The starting design was a 70-residue minibinder set against a DUF4258 domain-containing protein from a Deltaproteobacteria bacterium.

Target sequence: MATKLEDLLKLEGVVGCAAWRPMGRGKRPQIIDAKGEMMEHAVDMASAWCEFDLFTASQQCAIYERYTKHERFYPAEAIFIRGSEYSVIAVYSKKGDHMVSVFVANYARPNFWKLTEEMMEVDANQ

Starting binder: KKYNFKFIFIYIDDKDDDGKYSIFDLANFPIDDTEESKEKVNKIINKIIDYIDKYKKPPSKEVLEEIMKV

Here is the predicted structure of the unmutated complex.
Amino acid sequence: MATKLEDLLKLEGVVGCAAWRPMGRGKRPQIIDAKGEMMEHAVDMASAWCEFDLFTASQQCAIYERYTKHERFYPAEAIFIRGSEYSVIAVYSKKGDHMVSVFVANYARPNFWKLTEEMMEVDANQ
Amino acid sequence: KKYNFKFIFIYIDDKDDDGKYSIFDLANFPIDDTEESKEKVNKIINKIIDYIDKYKKPPSKEVLEEIMKV
Repeated sequence: MATKLEDLLKLEGVVGCAAWRPMGRGKRPQIIDAKGEMMEHAVDMASAWCEFDLFTASQQCAIYERYTKHERFYPAEAIFIRGSEYSVIAVYSKKGDHMVSVFVANYARPNFWKLTEEMMEVDANQ
Repeated sequence: KKYNFKFIFIYIDDKDDDGKYSIFDLANFPIDDTEESKEKVNKIINKIIDYIDKYKKPPSKEVLEEIMKV
């Protein structure tokens, strides 16, 4: 079970990973830690995109909860961004109370659900 | 326990480095915590990836509904 950020690099297709906190739309995220082959600005850009999309998804969930009045709609648990050579997957880790993202090489097809479960176990706060 | 699992998929054509394209999600996908349900989600994700890789655009609502019938 992965508990350190760097343990994610052992998983199939993962070439980079980061733990970060959103600082608000349009602001550079606070990078807690980053490991692997990816360039530092690519981590910043991917994290900013993930923050924007999580905010949008959370607003949709809030709207749905208001209209259904009896049932809470689950917030988005994962964002998957498909690029031409790499995919970025980001989740919120309750263990660390921060975001975790990985860069996955597009030739790899890990079990994406299990990958997100491992990512949710990461605590990069030390 | 049953819950909706929501993936947000973004396709980026990086030939021009122009940023992201359309956003779509798997909202209202009913699953439970069984290994069978987790495998269905993984199959759906792979079918979406295959569609995007082949057609270079996100699936329409109708195509997505067909993909989610696994």

The binder's first strand paired with a target strand through backbone hydrogen bonds to Ala78, Phe80 and Arg82. Its first helix lay against target Phe112 and Trp113 and made salt bridges to target Arg82, Arg109 and Glu117. All structures and binding effects here, however plausible, were computed rather than measured.

Step 1 mutated binder Ile8 to Ala, Ile10 to Ala and Asp18 to Asn. Ile8 had packed against target Ala57 and Ala76, and Ile10 against target Asp53 and Ile81, while Asp18 had no steady contact. The mutant's predicted binding was enhanced, and it became the working design. Both alanines gave up the packing but kept their backbone hydrogen bonds, and binder Lys6 gained one to target Ala78. Smaller side chains may have let the strands settle together, though no single mutation could be credited.

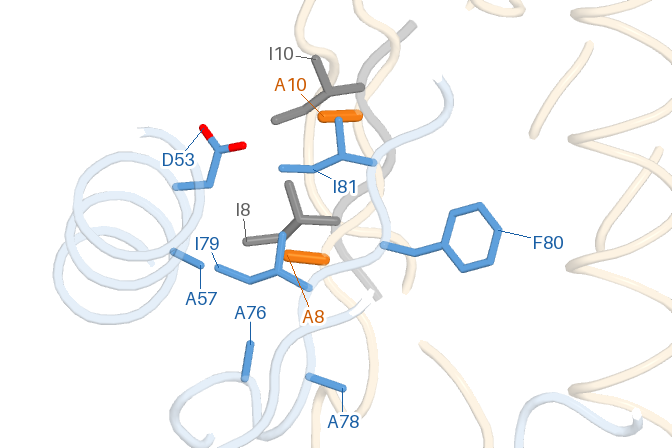
Ile8 to Ala and Ile10 to Ala near target Asp53, Ala57 and Ile81, with old side chains gray, new ones orange and target residues blue. Here and below, any dashes link polar atoms that lie close in one sampled model; some don't hold up in repeat predictions, and the text doesn't count them.

Step 2 mutated binder Tyr3, which only grazed target Phe73 and Tyr74, to Arg. The change did not appreciably alter predicted affinity and was not kept. Arg3 formed a salt bridge with target Glu77 and lay against Trp113, but binder Lys38 lost its bridge to target Glu117, so the effects may have cancelled.

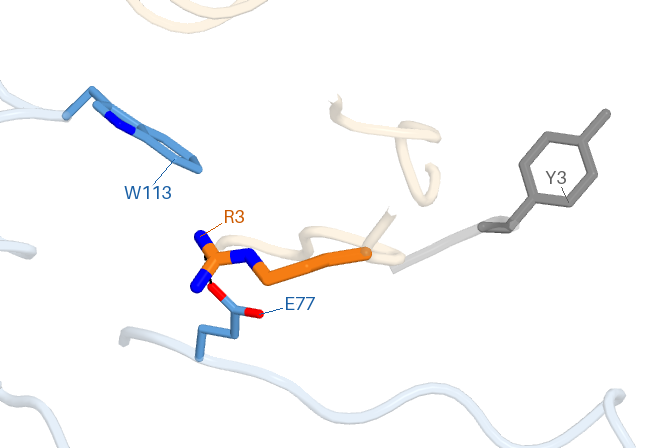
Tyr3 to Arg beside target Glu77 and Trp113, with the old binder overlaid on the new pose.

Step 3 mutated binder Asn4, which rested on target Tyr74, to Gln. The computed verdict was neutral, and the working design stood. Gln4 only brushed target Tyr74 and Glu77, suggesting that little depended on this contact.

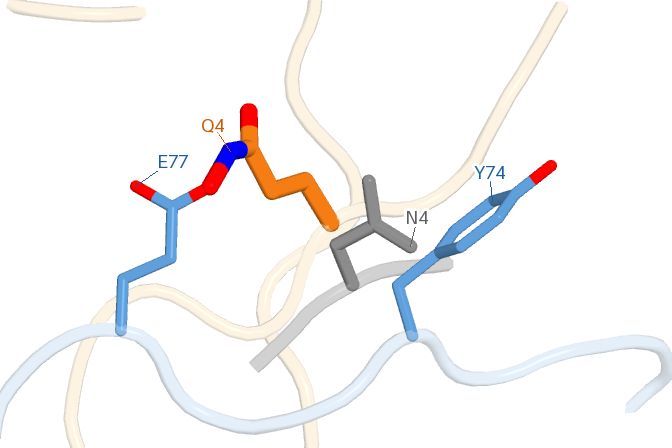
Asn4 to Gln beside target Tyr74 and Glu77.

Step 4 mutated binder Ala10, which held target Phe80 and Arg82 through its backbone alone, to Glu. Predicted binding was diminished, and the mutation was dropped. Glu10 kept those bonds but pressed against target Asp53, where two neighbouring negative charges probably repelled each other.

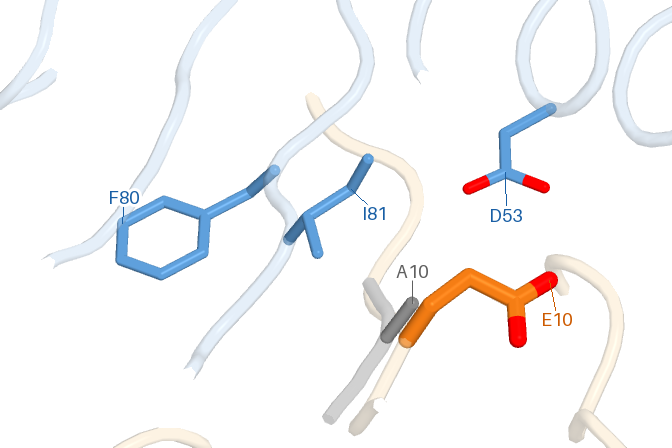
Ala10 to Glu near target Asp53, Phe80 and Ile81.

Step 5 mutated binder Phe7 to Leu, Ala10 to Ile and Val63 to Glu. Phe7 had packed against target Ala78, Trp113 and Thr116, Ala10 made its two backbone bonds, and Val63 had no steady contact. Together the changes decreased predicted affinity and were discarded. The pose shifted, with Leu7 against target Phe80 and Ile10 against Trp49 and Ile81. Backbone bonds to target Glu77, Ala78 and Phe80 disappeared, so weaker strand pairing was a likely cause.

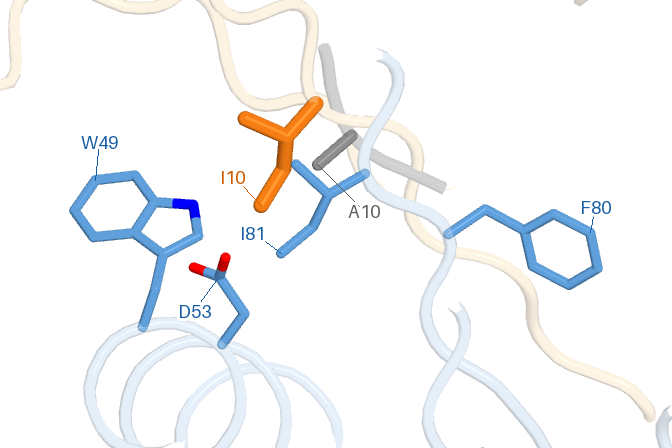
Ala10 to Ile near target Trp49, Asp53, Phe80 and Ile81.

Step 6 mutated binder Asn46, a helix residue hydrogen-bonded to target Arg109, to Tyr. The prediction came out as a loss, and Asn stayed. Tyr46 lay against target Arg109 and bonded to the backbone of Pro110, but the original hydrogen bond was gone, as was binder Asn42's bond to target Asn111. The rigid ring may have fitted this loop poorly.

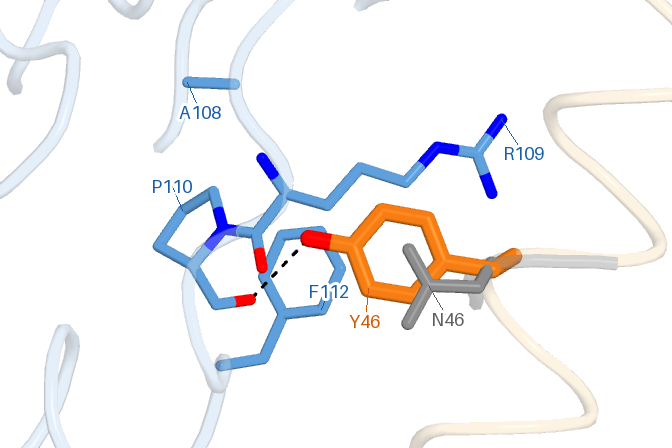
Asn46 to Tyr beside target Arg109, Pro110 and Phe112.

Step 7 mutated binder Phe5 to Tyr, Ala10 to Val and Asn28 to Ile. Phe5 had lightly touched target Ala76 and Glu77, Asn28 had skimmed target Phe73, and Ala10 made only backbone bonds. The mutant's modelled binding was diminished, and it was set aside. In a shifted pose, Tyr5 met target Tyr74, Val10 kept the backbone bonds and Ile28 had no steady partner. Binder Tyr21 also left target Trp49, but the cost could not be traced to one mutation.

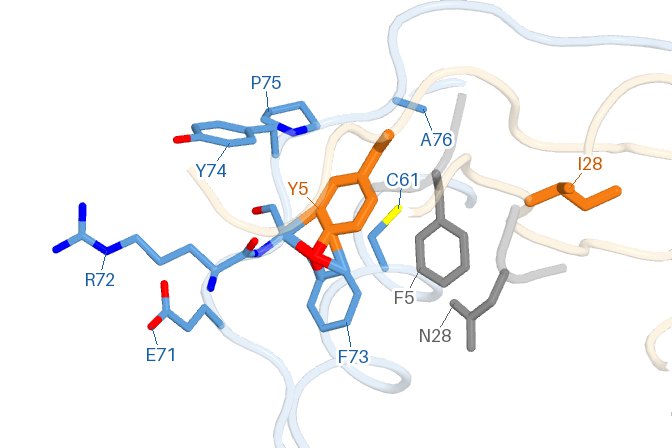
Phe5 to Tyr and Asn28 to Ile near target Phe73, Tyr74 and Ala76.

Step 8 mutated binder Phe5 to Leu, Lys6 to Ile and Ala10 to Ile. Phe5 and Ala10 sat as before, while Lys6 made backbone bonds to target Glu77 and Ala78, touched Trp113 and hydrogen-bonded to Thr116. The changes lowered predicted affinity and were not carried forward. Leu5 packed against target Glu77 and Trp113, Ile6 against Ala76, and Ile10 against Trp49 and Ile81. This greasy contact apparently did not make up for the hydrogen bonds lost at binder positions 6 and 10.

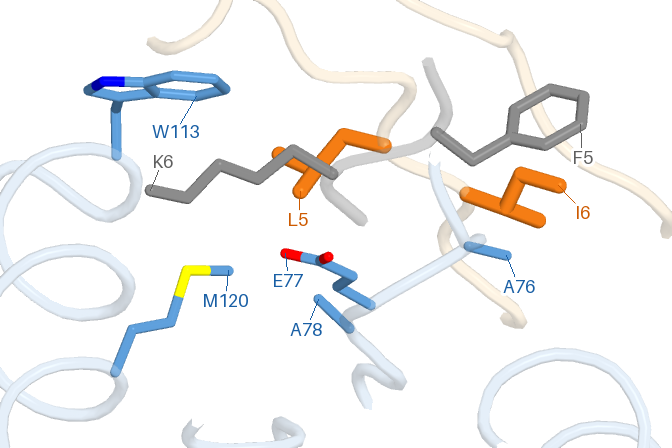
Lys6 to Ile and Phe5 to Leu near target Ala76, Glu77 and Trp113, with the old binder overlaid on the new pose.

Step 9 mutated binder Asp25, a third-strand residue with no steady target contact, to Ala. The computed verdict was a gain, and the mutant became the working design. Ala25 found no steady partner either, so the contacts did not explain the result. An effect on the binder's own fold or charge was possible.

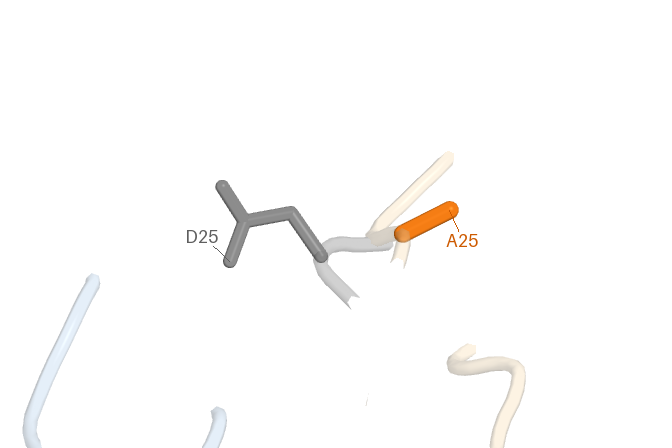
Asp25 to Ala, with the old binder overlaid on the new pose and no target residue near enough to draw.

Step 10 mutated binder Tyr11 to Gln, Asn42 to Leu and Ile49 to Tyr. Tyr11 had grazed target Arg82, Asn42 had touched target Asn111 and bonded to the Phe112 backbone, and Ile49 had nestled among target Phe80, Arg82, Arg109 and Phe112. Predicted binding was greatly diminished, and the mutant was dropped. Gln11 stayed marginal, Leu42 traded the hydrogen bond for packing, and Tyr49 reached target Ser87 but left Phe112. The pose shifted and binder Phe7 lost target Ala78 and Thr116, perhaps because a bulkier helix face pried the strand loose.

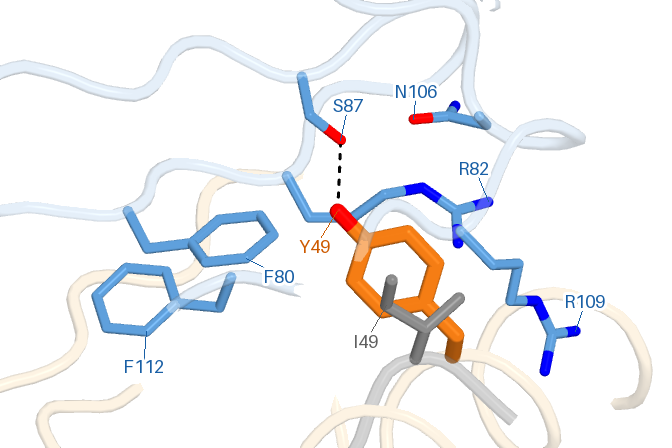
Ile49 to Tyr among target Phe80, Arg82, Ser87, Arg109 and Phe112.

Step 11 mutated binder Ala10 to Met, Asn28 to Trp and Lys38 to Met. Ala10 had touched target Ile81 besides making its backbone bonds, Asn28 had rested on target Phe73, and Lys38 had lain on target Trp113 and formed a salt bridge with Glu117. The changes sharply decreased predicted affinity and were discarded. The binder moved, leaving Met10 without backbone bonds, Trp28 without a steady partner and Met38 with only target Trp113. The broken pairing and missing salt bridge probably both contributed.

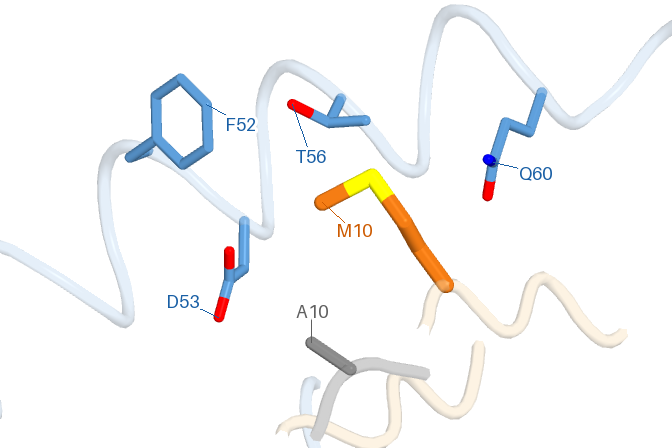
Ala10 to Met near target Asp53, Thr56 and Gln60, with the old binder overlaid on the new pose.

Step 12 mutated binder Phe9 to His, Ala10 to Leu and Tyr21 to Glu. Phe9 had packed against target Phe80, Ala10 sat as before, and Tyr21 had hydrogen-bonded to target Asp53. The prediction was a large loss, and the working design stood. In a displaced pose, His9 met target Ile79, Leu10 lost the backbone bonds and Glu21 had no steady contact. Crowding of the strand, or an acid facing target Asp53, could have been responsible.

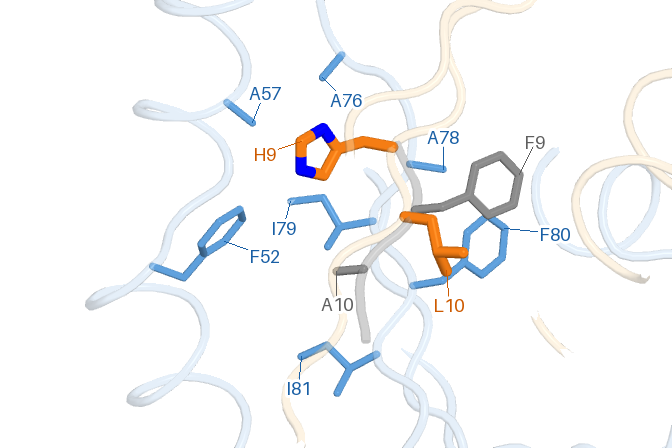
Phe9 to His and Ala10 to Leu near target Ile79, Phe80 and Ile81.

Step 13 mutated only binder Phe7, then packed against target Ala78 and Thr116, to Leu. Modelled binding was greatly diminished, and Phe stayed. Leu7 kept target Ala78 but no longer reached Thr116, and binder Val41 came off target Trp113. The larger ring seemed necessary to span the gap between the target's strand and helix, consistent with step 5.

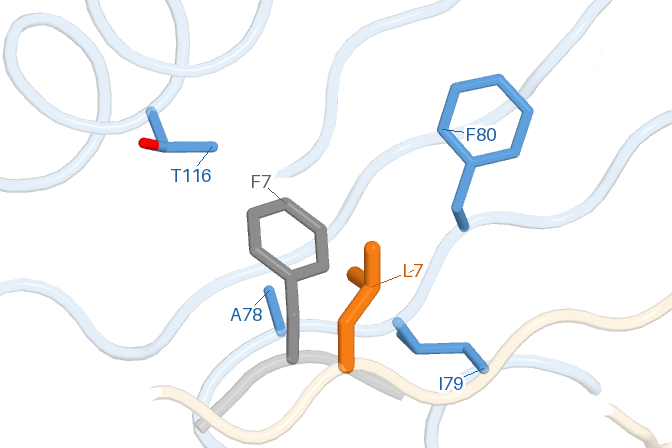
Phe7 to Leu near target Ala78, Phe80 and Thr116.

Step 14 mutated binder Asn46, still hydrogen-bonded to target Arg109, to Lys. The change greatly increased predicted affinity, and the mutant became the working design. Lys46 bonded to the backbones of target Arg109 and Pro110 and packed against Arg109 and Phe112, although binder Asp53 lost its salt bridge to target Arg109. Unlike Tyr, the flexible chain could probably offer its amine to two backbone carbonyls while laying its carbons along target Phe112.

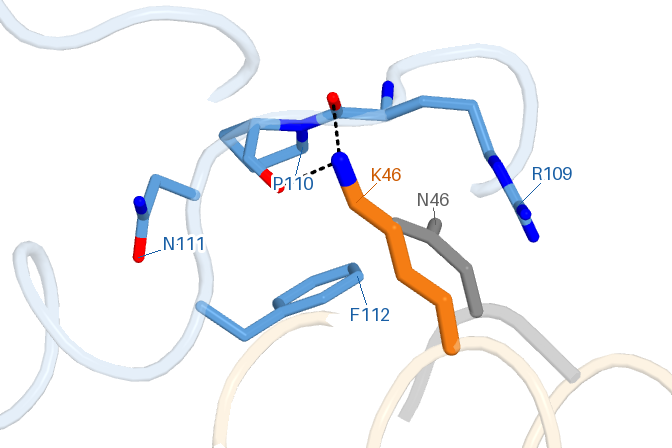
Asn46 to Lys beside target Arg109, Pro110, Asn111 and Phe112.

Step 15 mutated binder Lys6 to Arg, Phe9 to Leu and Ala10 to Ile. Lys6 now packed against target Cys61, Tyr74 and Pro75, made a salt bridge with Glu65 and bonded to the backbones of Tyr74, Glu77 and Ala78. Phe9 lay on target Phe80, and Ala10 made its usual backbone bonds. The computed verdict was a large loss, and nothing was kept. Leu9 held target Phe80 and Ile10 added Ile81, but the pose shifted and Arg6 lost target Cys61, Glu65 and Pro75. Binder Phe7 also left target Ile79 and Ile89, suggesting a less snugly seated strand.

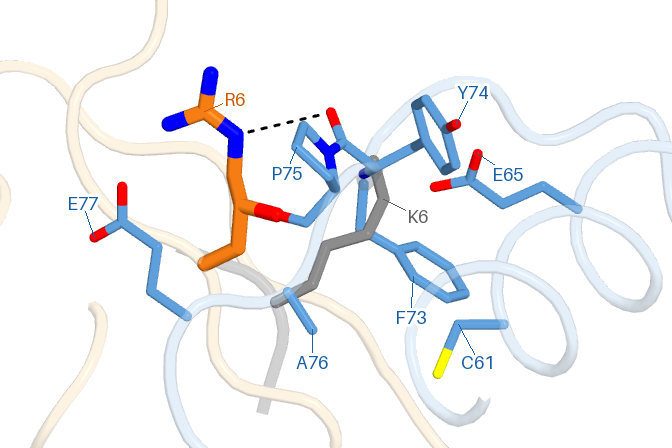
Lys6 to Arg near target Cys61, Glu65, Tyr74 and Glu77.

Step 16 mutated binder Lys6 to Arg alone, starting from the same network around target Glu65 and Tyr74. Predicted binding was greatly diminished, and Lys stayed. The pose shifted, and Arg6 retained only contact with target Ala76 and a backbone bond to Ala78. Charge was evidently not enough, and the broader guanidinium group probably could not fit where the lysine amine had. This mutation could have accounted for much of the loss in step 15.

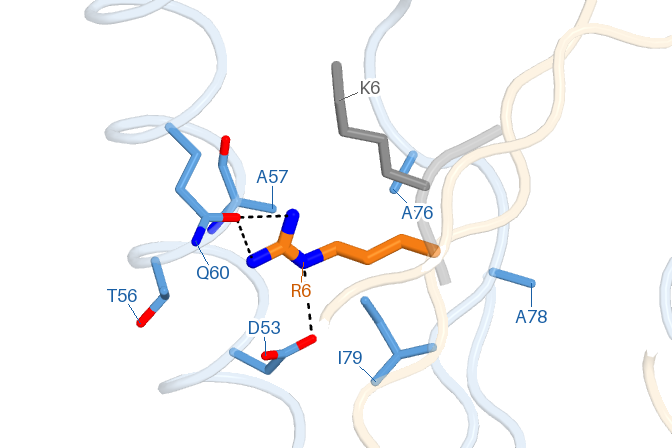
Lys6 to Arg near target Ala57, Gln60, Ala76 and Ala78, with the old binder overlaid on the new pose.

The best design overall came from step 14 and carried Ile8 to Ala, Ile10 to Ala, Asp18 to Asn, Asp25 to Ala and Asn46 to Lys. It was predicted to bind far better than the start, with a confidently modelled interface.

Final binder: KKYNFKFAFAYIDDKDDNGKYSIFALANFPIDDTEESKEKVNKIIKKIIDYIDKYKKPPSKEVLEEIMKV

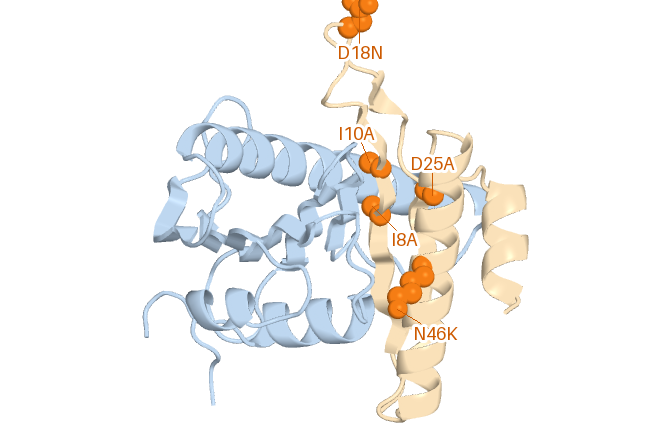
The whole final complex, with the target pale blue, the binder pale orange and side chains that differ from the start as orange spheres.

The predictions favored a binder strand paired closely with target Glu77 to Arg82. Along it they favored Lys at position 6 to reach target Glu65 and Tyr74, Phe at 7 to span target Ala78 and Thr116, and Ala at 8 and 10, although the alanines arrived together. Every design with a larger residue at binder position 10 fared worse than its parent, but only Glu was tested alone. On the binder's helix they favored Lys46 against the backbone of target Arg109 and Pro110. The best model also kept binder Phe9 and Ile49 on target Phe80, Asn42 bonded to target Phe112, and Lys38 and Asp50 paired with target Glu117 and Arg109, none tested singly. The predictions argued against an acid beside target Asp53, Arg at binder position 6, Leu at 7, Tyr at 46, and extra packing gained at the expense of backbone hydrogen bonds.